Biochemist: Which surface of the target, a PPC domain-containing protein from Micromonosporaceae, does this 88-residue minibinder cover?

Target: MRLITVNRGDEVLDIIQAAVTTTGTVAGVITLIGAVEHATISVMREDDAHTDLIRSYDQPFELTGTGEVVDGRVHVHVTLAGEDVVVAGHLHRAVVGDFFVRAYLTPLTE

Starting binder: NNGMSSGEKIAEMERIRDQMAEVINAYEQYQGEGSEEEQELFNRLLRLYARFARLAEEIIEAGDATPEQRERLKELQAAMEALNKRLQ

Co-folded model of the target and the binder:
Amino acid sequence: MRLITVNRGDEVLDIIQAAVTTTGTVAGVITLIGAVEHATISVMREDDAHTDLIRSYDQPFELTGTGEVVDGRVHVHVTLAGEDVVVAGHLHRAVVGDFFVRAYLTPLTE
Amino acid sequence: NNGMSSGEKIAEMERIRDQMAEVINAYEQYQGEGSEEEQELFNRLLRLYARFARLAEEIIEAGDATPEQRERLKELQAAMEALNKRLQ
């Protein structure tokens, strides 16, 4: 298991993907905890699971999430808790502001 | 980004490749220890690689690289793959 720390100014998925690539991880499990700003997520349309609704937010959030590595590619689902809103979805982008995000990468060996 | 040509991005990628090699040399001395030094060096490798990868994507998306610049990009990507194998 590897600890990945995402610091101020960094984008969460860019850093996690860099870790997956540099370690040669092709399959794995990811758990995340931290705080972010400038987040973009998607949810499915209620009448079409193949269509994404993209939503972006410019505010601080508490972040929790889980993800996986499939064929060396990272994807993550998150819950973002803000002052008056809780949103959840497929993560497309999140930037660390005043705090950090810690991601724990567990490779799967098969 | 808006402020850099493809040639300037390639020059930055060359600097990142050299910095990556230096950080890998230091990282290998701590690898497996679980120390703060190991974690700091690993995080530096990730930031360097993420910037390298983003610059490469920007050059490709801009679509204005000369044949000479495209050849140089391929050489840099191959060199970075070789460096990544040392981490594995």
């Amino acid at each position: 298991m590897r600890l990945i720390t995402v610091n101020r100014g960094d984008e969460v998925l860019d850093i996690i993907q860099a870790a997956v690539t540099t370690t040669g991880t092709v399959a794995g499990v990811i758990t995340l905890i931290g705080a972010v700003e400038h987040a973009t997520i998607s949810v499915m349309r209620e009448d079409d699971a193949h269509t994404d609704l993209i939503r972006s937010y410019d505010q601080p959030f508490e972040l929790t999430g889980t993800g996986e590595v499939v064929d060396g590619r990272v994807h993550v689902h998150v819950t973002l808790a803000g002052e008056d809103v809780v949103v959840a979805g497929h993560l497309h982008r999140a930037v660390v502001g005043d705090f950090f995000v810690r991601a724990y990468l567990t490779p799967l060996t098969e | 980004n808006n402020g850099m040509s493809s040639g300037e991005k390639i020059a930055e990628m060359e600097r990142i490749r050299d910095q990556m090699a230096e950080v890998i040399n230091a990282y290998e001395q701590y690898q497996g220890e679980g120390s703060e030094e190991e974690q700091e060096l690993f995080n530096r490798l990730l930031r360097l690689y993420a910037r390298f990868a983003r610059l490469a994507e920007e050059i490709i998306e801009a679509g204005d690289a000369t044949p000479e610049q495209r050849e140089r990009l391929k050489e840099l990507q191959a060199a970075m793959e070789a460096l990544n194998k040392r981490l594995q």

Structural biologist: It covers a helix near the target's N-terminus and the neighbouring strand and loops, mainly using its own second helix. Every structure and outcome here is computed, from comparisons of predicted interfaces, rather than measured.

Biochemist: In the binder's second helix, Gln39 grazes target Leu3, and Tyr49 rests on target Ala18, Thr21 and Thr22. Would Gln39Tyr + Tyr49Leu help or hurt the interaction?

Structural biologist: Hurt, by prediction. Tyr39 hydrogen-bonds to target Thr5, but Leu49 misses Thr22. Binder Leu46 also loses target Ile15, and binder Gln88 its hydrogen bond to Thr22's backbone. Leucine may be too short, though either mutation could be responsible.

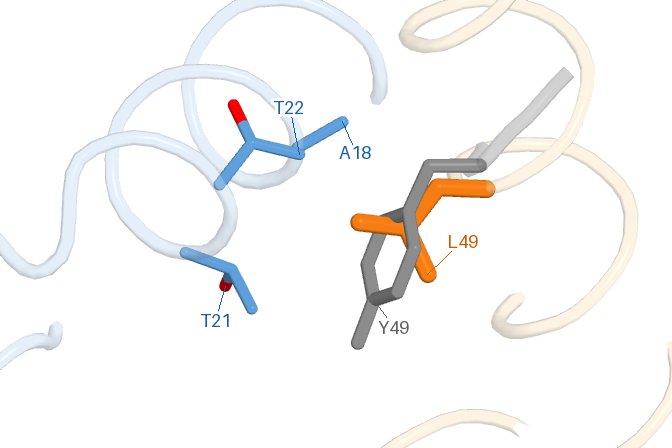
Tyr49Leu beside target Ala18, Thr21 and Thr22, with the old side chain gray, the new one orange and target residues blue. In every panel, a dashed line is a polar contact in that particular model; the text goes by what most predictions agree on, which may be fewer bonds.

Biochemist: Binder Phe42 lies against target Arg2 and Thr23, and Ala50 against target Asp14. Rate Phe42Asp + Ala50Met as positive, negative or null for affinity.

Structural biologist: Strongly negative, the predictions say. The binder cannot be placed reliably, so its contacts are unknown. Lost aromatic packing or crowding at position 50 could explain it.

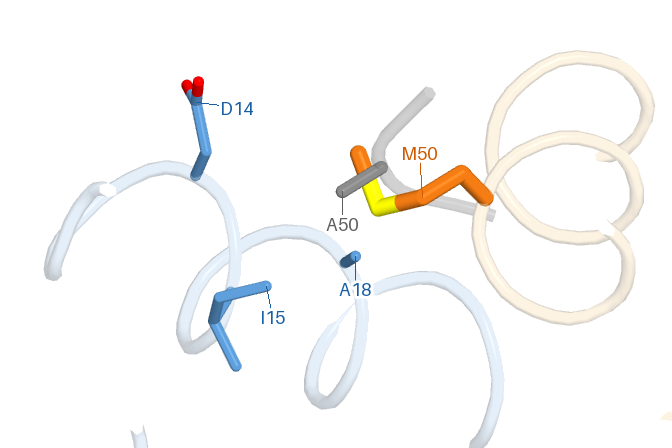
Ala50Met near target Asp14, Ile15 and Ala18.

Biochemist: With Phe42Val alone replacing that ring, does the binder still hold on as well?

Structural biologist: No, it is predicted to hold less well. Val42 makes no lasting contact, probably because it cannot reach target Arg2 and Thr23.

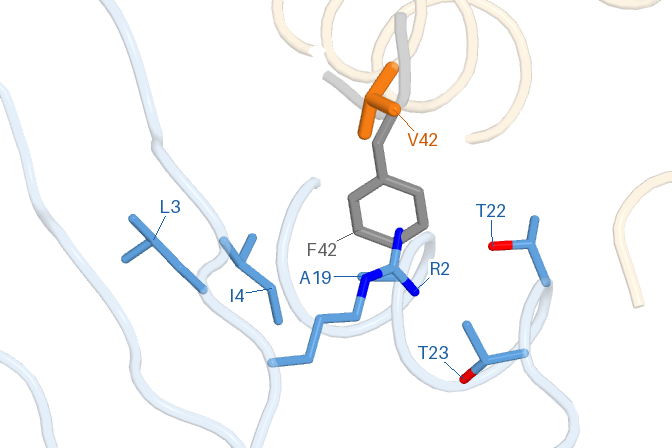
Phe42Val with target Arg2, Thr23 and their neighbours.

Biochemist: Tyr27, in the binder's first helix, brushes target Arg2, while Leu46 sits on target Ile15, Ala18 and Ala19. Would Tyr27Phe + Leu46Tyr help or hurt?

Structural biologist: Neither, really, as modelled, so the starting design remains the parent sequence. Phe27 has no stable contact, while Tyr46 keeps leucine's partners and adds target Ile4. Target Thr22 gains binder Leu45 but loses Leu87, so the changes may cancel.

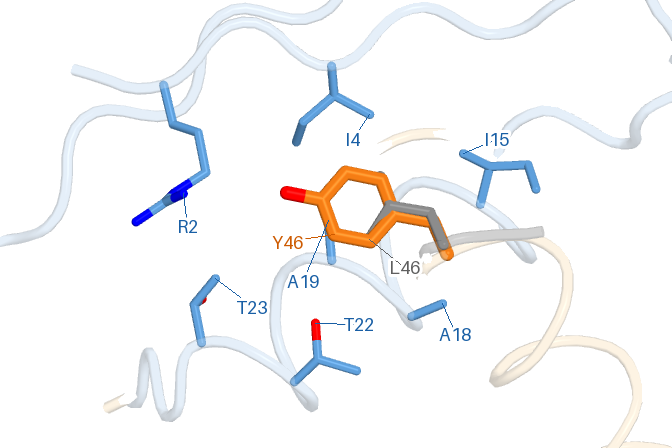
Leu46Tyr among target Ile4, Ile15, Ala18 and Ala19.

Biochemist: Binder Ala50 touches target Asp14, with which binder Arg54 forms a salt bridge. How does Ala50Tyr + Arg54His rate for affinity?

Structural biologist: Strongly negative in the prediction, with no dependable binding position. Tyrosine may be too bulky, and the shorter, mostly neutral histidine is a poor substitute in a salt bridge. This round cannot separate the two.

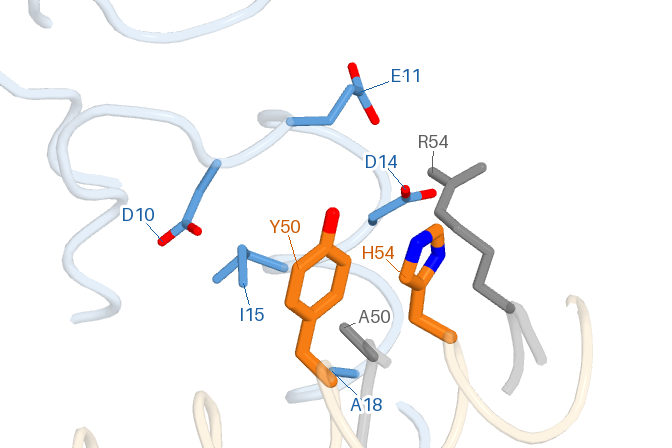
Ala50Tyr + Arg54His around target Asp10, Asp14 and Ile15.

Biochemist: Gln31, in a binder loop, has no regular partner on the target. Does Gln31Ala hold on as well?

Structural biologist: Yes, just as well, by prediction. Alanine finds no partner either, presumably why little changes.

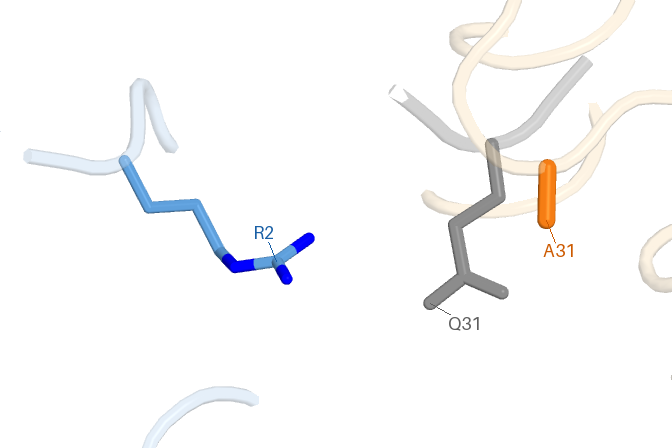
Gln31Ala with target Arg2.

Biochemist: Binder Leu45 makes no lasting contact, while Leu46 covers target Ile15, Ala18 and Ala19. Would Leu45Ile + Leu46Val help or hurt?

Structural biologist: It is predicted to help, and this becomes the parent sequence. Val46 keeps the same partners, Ile45 grazes target Thr22, and binder Gln39 gains a hydrogen bond to target Leu3's backbone. Binder Arg47 and Leu87 lose their packing against target Asp10 and Thr22, respectively. The beta-branched pair may seat the helix better against the strand, but neither earns the credit alone.

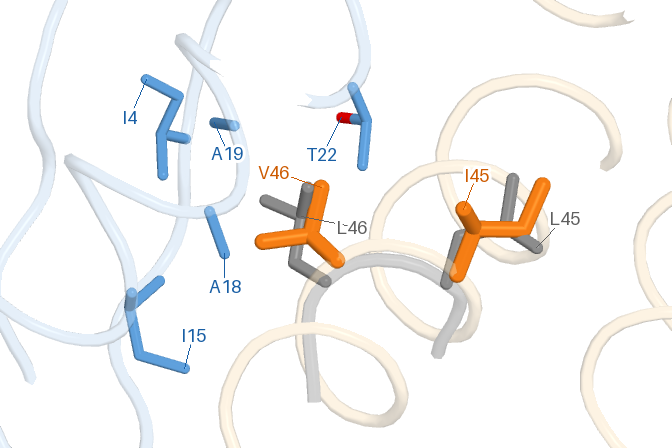
Leu45Ile + Leu46Val facing target Ile15, Ala18, Ala19 and Thr22.

Biochemist: Binder Asn43 skims target Leu3 and Thr5, and Arg47 has a salt bridge to target Asp10. Rate Asn43Asp + Arg47Tyr for affinity.

Structural biologist: Null is the expectation, so neither is kept. Asp43 only brushes Leu3, Tyr47 leans on Asp10, and binder Ile45 settles against target Thr22. New packing may offset the lost salt bridge.

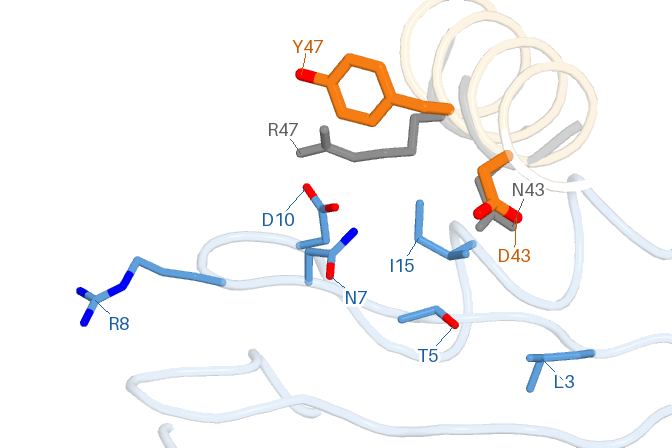
Asn43Asp + Arg47Tyr near target Leu3, Thr5 and Asp10.

Biochemist: Asn84, in the binder's third helix, contacts target Thr22. Does Asn84Phe hold on as well?

Structural biologist: About as well, as computed, and it is not adopted. Phe84 still meets Thr22, and binder Ile45 closes against it too, but binder Gln88 loses a hydrogen bond to target Thr21's backbone. The ring seems to bring no net benefit.

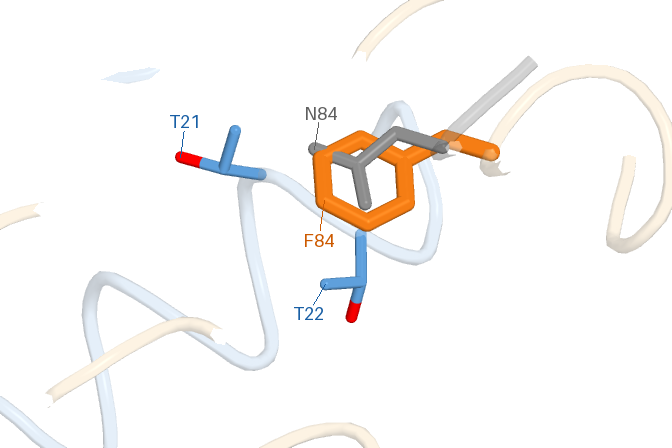
Asn84Phe beside target Thr21 and Thr22.

Biochemist: Gln29 and Ala79, in the binder's first and third helices, lack stable target contacts. Would Gln29Lys + Ala79Glu help or hurt?

Structural biologist: Neither, by prediction, so the parent sequence stands. The new charges also go unpartnered by the target, apparently lying outside the interface.

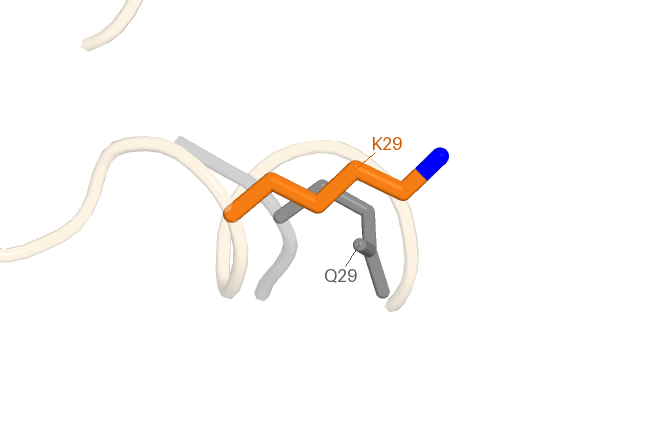
Gln29Lys, with no target residue near enough to draw.

Biochemist: Binder Val46 covers target Ile15, Ala18 and Ala19, and Ala50 now meets target Asp14 and Ile15. Is Val46Phe + Ala50Ile positive, negative or null?

Structural biologist: Strongly negative, as modelled, and no trustworthy complex emerges. Position 46 accepted tyrosine in an earlier background, so crowding at 50 is the likelier cause, though unproven.

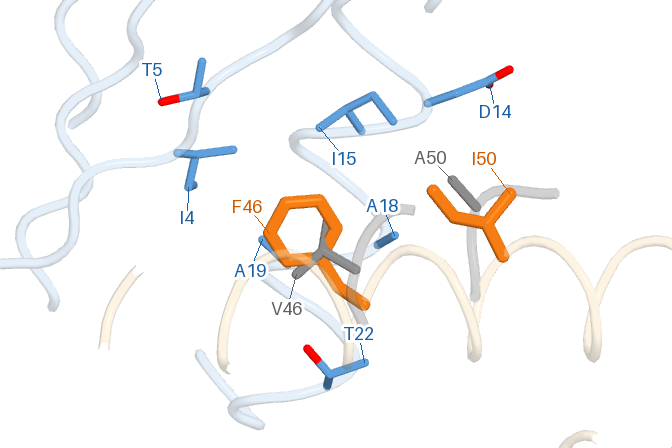
Val46Phe + Ala50Ile by target Asp14, Ile15, Ala18 and Ala19.

Biochemist: Binder Leu87 only grazes target Thr22. Does Leu87Thr still hold on as well?

Structural biologist: Yes, it is expected to hold about equally, and it is not kept. Thr87 presses against Thr22 and hydrogen-bonds to its backbone, and binder Phe42 gains target Ala19 and Thr22. However, binder Tyr49 and Asn84 lose Thr22, which suggests an even trade.

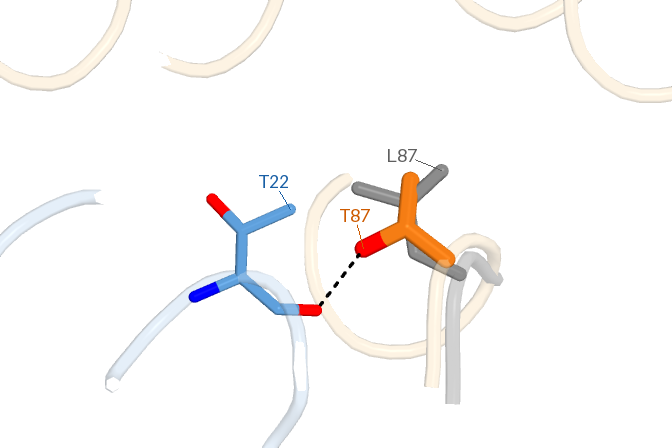
Leu87Thr next to target Thr22.

Biochemist: Binder Asn43 just reaches target Leu3 and Thr5. Would Asn43Gln help or hurt?

Structural biologist: Help, the predictions say, and it joins the parent sequence. Gln43 lies against Thr5 and hydrogen-bonds to its backbone. Binder Ile45 and Leu87 now fit against target Thr22, and Arg47 against target Asp10. The extra methylene probably provides reach that asparagine and aspartate lack.

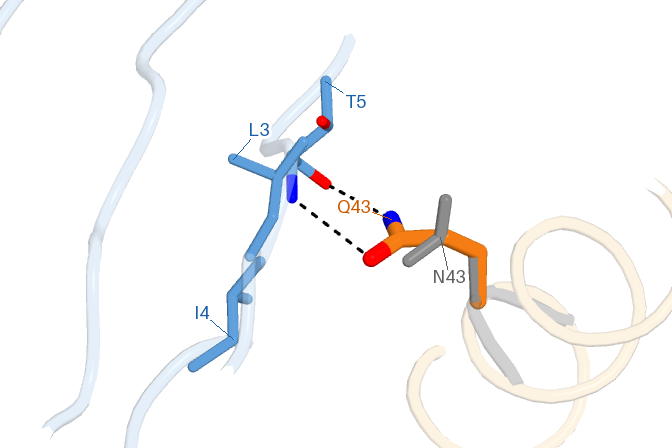
Asn43Gln alongside target Leu3, Ile4 and Thr5.

Biochemist: Binder Gln39 hydrogen-bonds to target Leu3's backbone, and Phe42 rests on target Arg2 and Thr23. Rate Gln39Tyr + Phe42Leu.

Structural biologist: Strongly negative for predicted affinity. Tyr39 trades the backbone bond for packing on Leu3 and a hydrogen bond to target Thr5. Leu42 holds no stable contact, and binder Arg47 loses its packing against target Asp10. Like valine, leucine seems unable to replace the ring, though Tyr39 may share the blame.

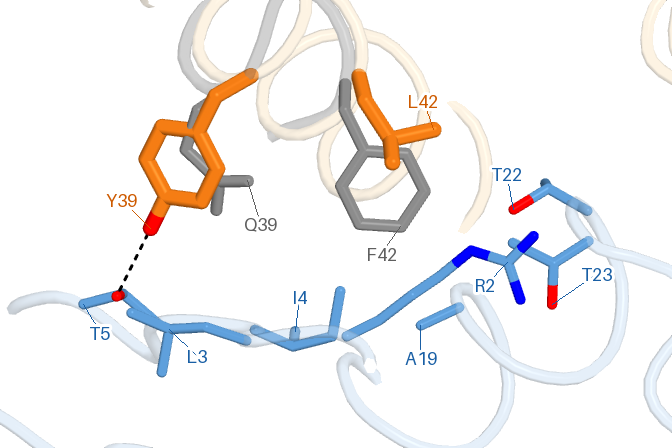
Gln39Tyr + Phe42Leu with target Arg2, Leu3, Thr5 and Thr23.

Biochemist: Binder Phe42 spans target Arg2 and Thr23, and Val46 covers target Ile15, Ala18 and Ala19. Does Phe42Glu + Val46Gly hold on as well?

Structural biologist: No, far less well by prediction, with no reliable placement. Both mutations remove nonpolar surface, probably undermining the central packing, and glycine may also loosen the helix.

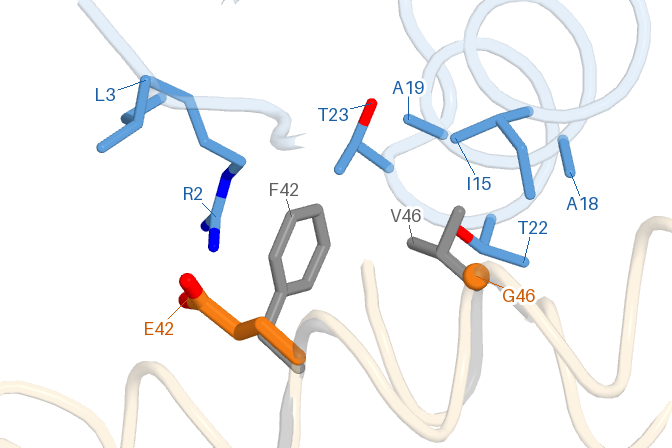
Phe42Glu + Val46Gly laid onto the earlier design's pose, near target Arg2, Ile15, Ala18, Ala19 and Thr23.

Biochemist: Binder Asn84 and Leu87 both lean on target Thr22. Would Asn84Val + Leu87Val help or hurt?

Structural biologist: Help, as computed, and both enter the parent sequence. Val84 stays against Thr22, while Val87 only brushes it. The contacts do not explain the gain.

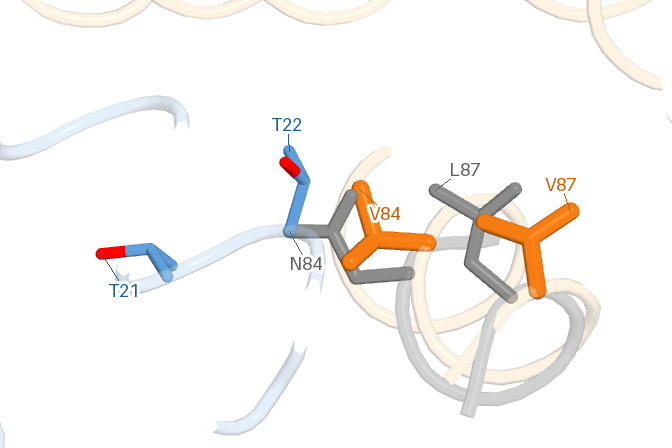
Asn84Val + Leu87Val near target Thr21 and Thr22.

Biochemist: Binder Tyr49 covers target Ala18, Thr21 and Thr22. Gln88, at the binder's C-terminus, hydrogen-bonds to Thr21's backbone and touches target Thr23 and Gly24. Rate Tyr49Glu + Gln88Val.

Structural biologist: Negative, by prediction. Glu49 keeps only Ala18, and Val88 retains the packing without the hydrogen bond. Target Thr22 exchanges binder Ile45 and Val84 for Phe42 and Val46. Losing the ring, the bond or both probably accounts for the decline.

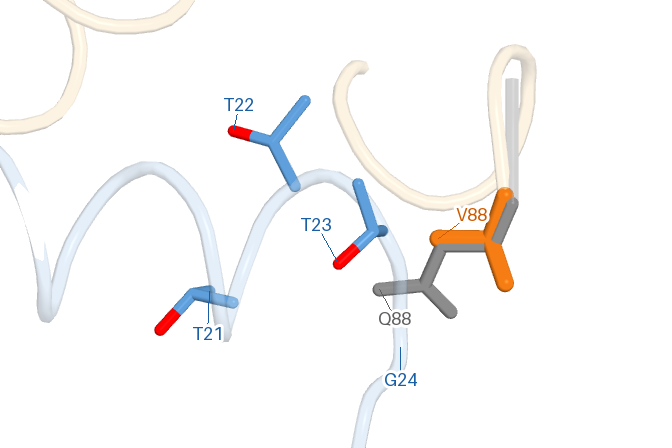
Gln88Val beside target Thr21, Thr22, Thr23 and Gly24.

Biochemist: Which design comes out best overall?

Structural biologist: The one carrying Asn43Gln + Leu45Ile + Leu46Val + Asn84Val + Leu87Val. It is predicted to be far better than the start, with a confidently modelled interface.

Its sequence is: NNGMSSGEKIAEMERIRDQMAEVINAYEQYQGEGSEEEQELFQRIVRLYARFARLAEEIIEAGDATPEQRERLKELQAAMEALVKRVQ

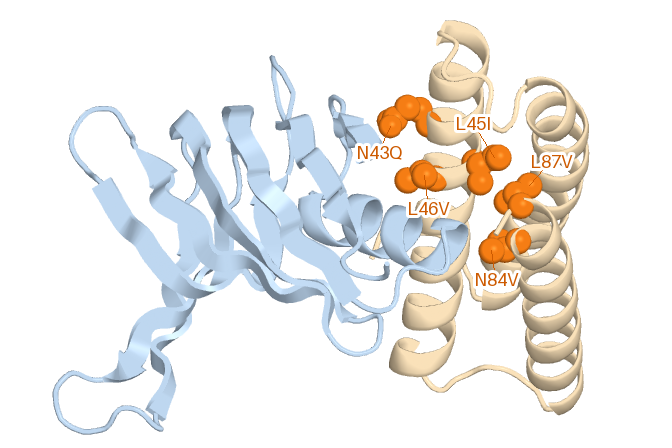
The final complex, with the target pale blue, the binder pale orange and side chains that differ from the start as orange spheres.

Biochemist: What does this target want from a binder?

Structural biologist: The predictions favor a second helix with a nonpolar centre and polar edges. At that centre, binder Phe42 reaches target Arg2 and Thr23, Val46 covers target Ile15, Ala18 and Ala19, and Tyr49 spans target Ala18, Thr21 and Thr22. Small Ala50 fits against target Asp14 and Ile15.

Along one edge, binder Gln39 and Gln43 hydrogen-bond to the target strand's backbone, and Tyr27 from the first helix bonds to target Arg2. Along another, binder Arg47 and Arg54 pair with target Asp10 and Asp14, although Tyr27 and Arg47 appear replaceable. Around target Thr22, the predictions favor beta-branched residues at binder positions 45, 84 and 87, with Gln88 bonding to the nearby backbone.

The clearest thing to avoid is removing the ring at binder position 42. Enlarging Ala50, replacing Tyr49, Arg54 or Gln88, and placing tyrosine at 39 or glycine at 46 also look unfavorable, though each appears only alongside another mutation.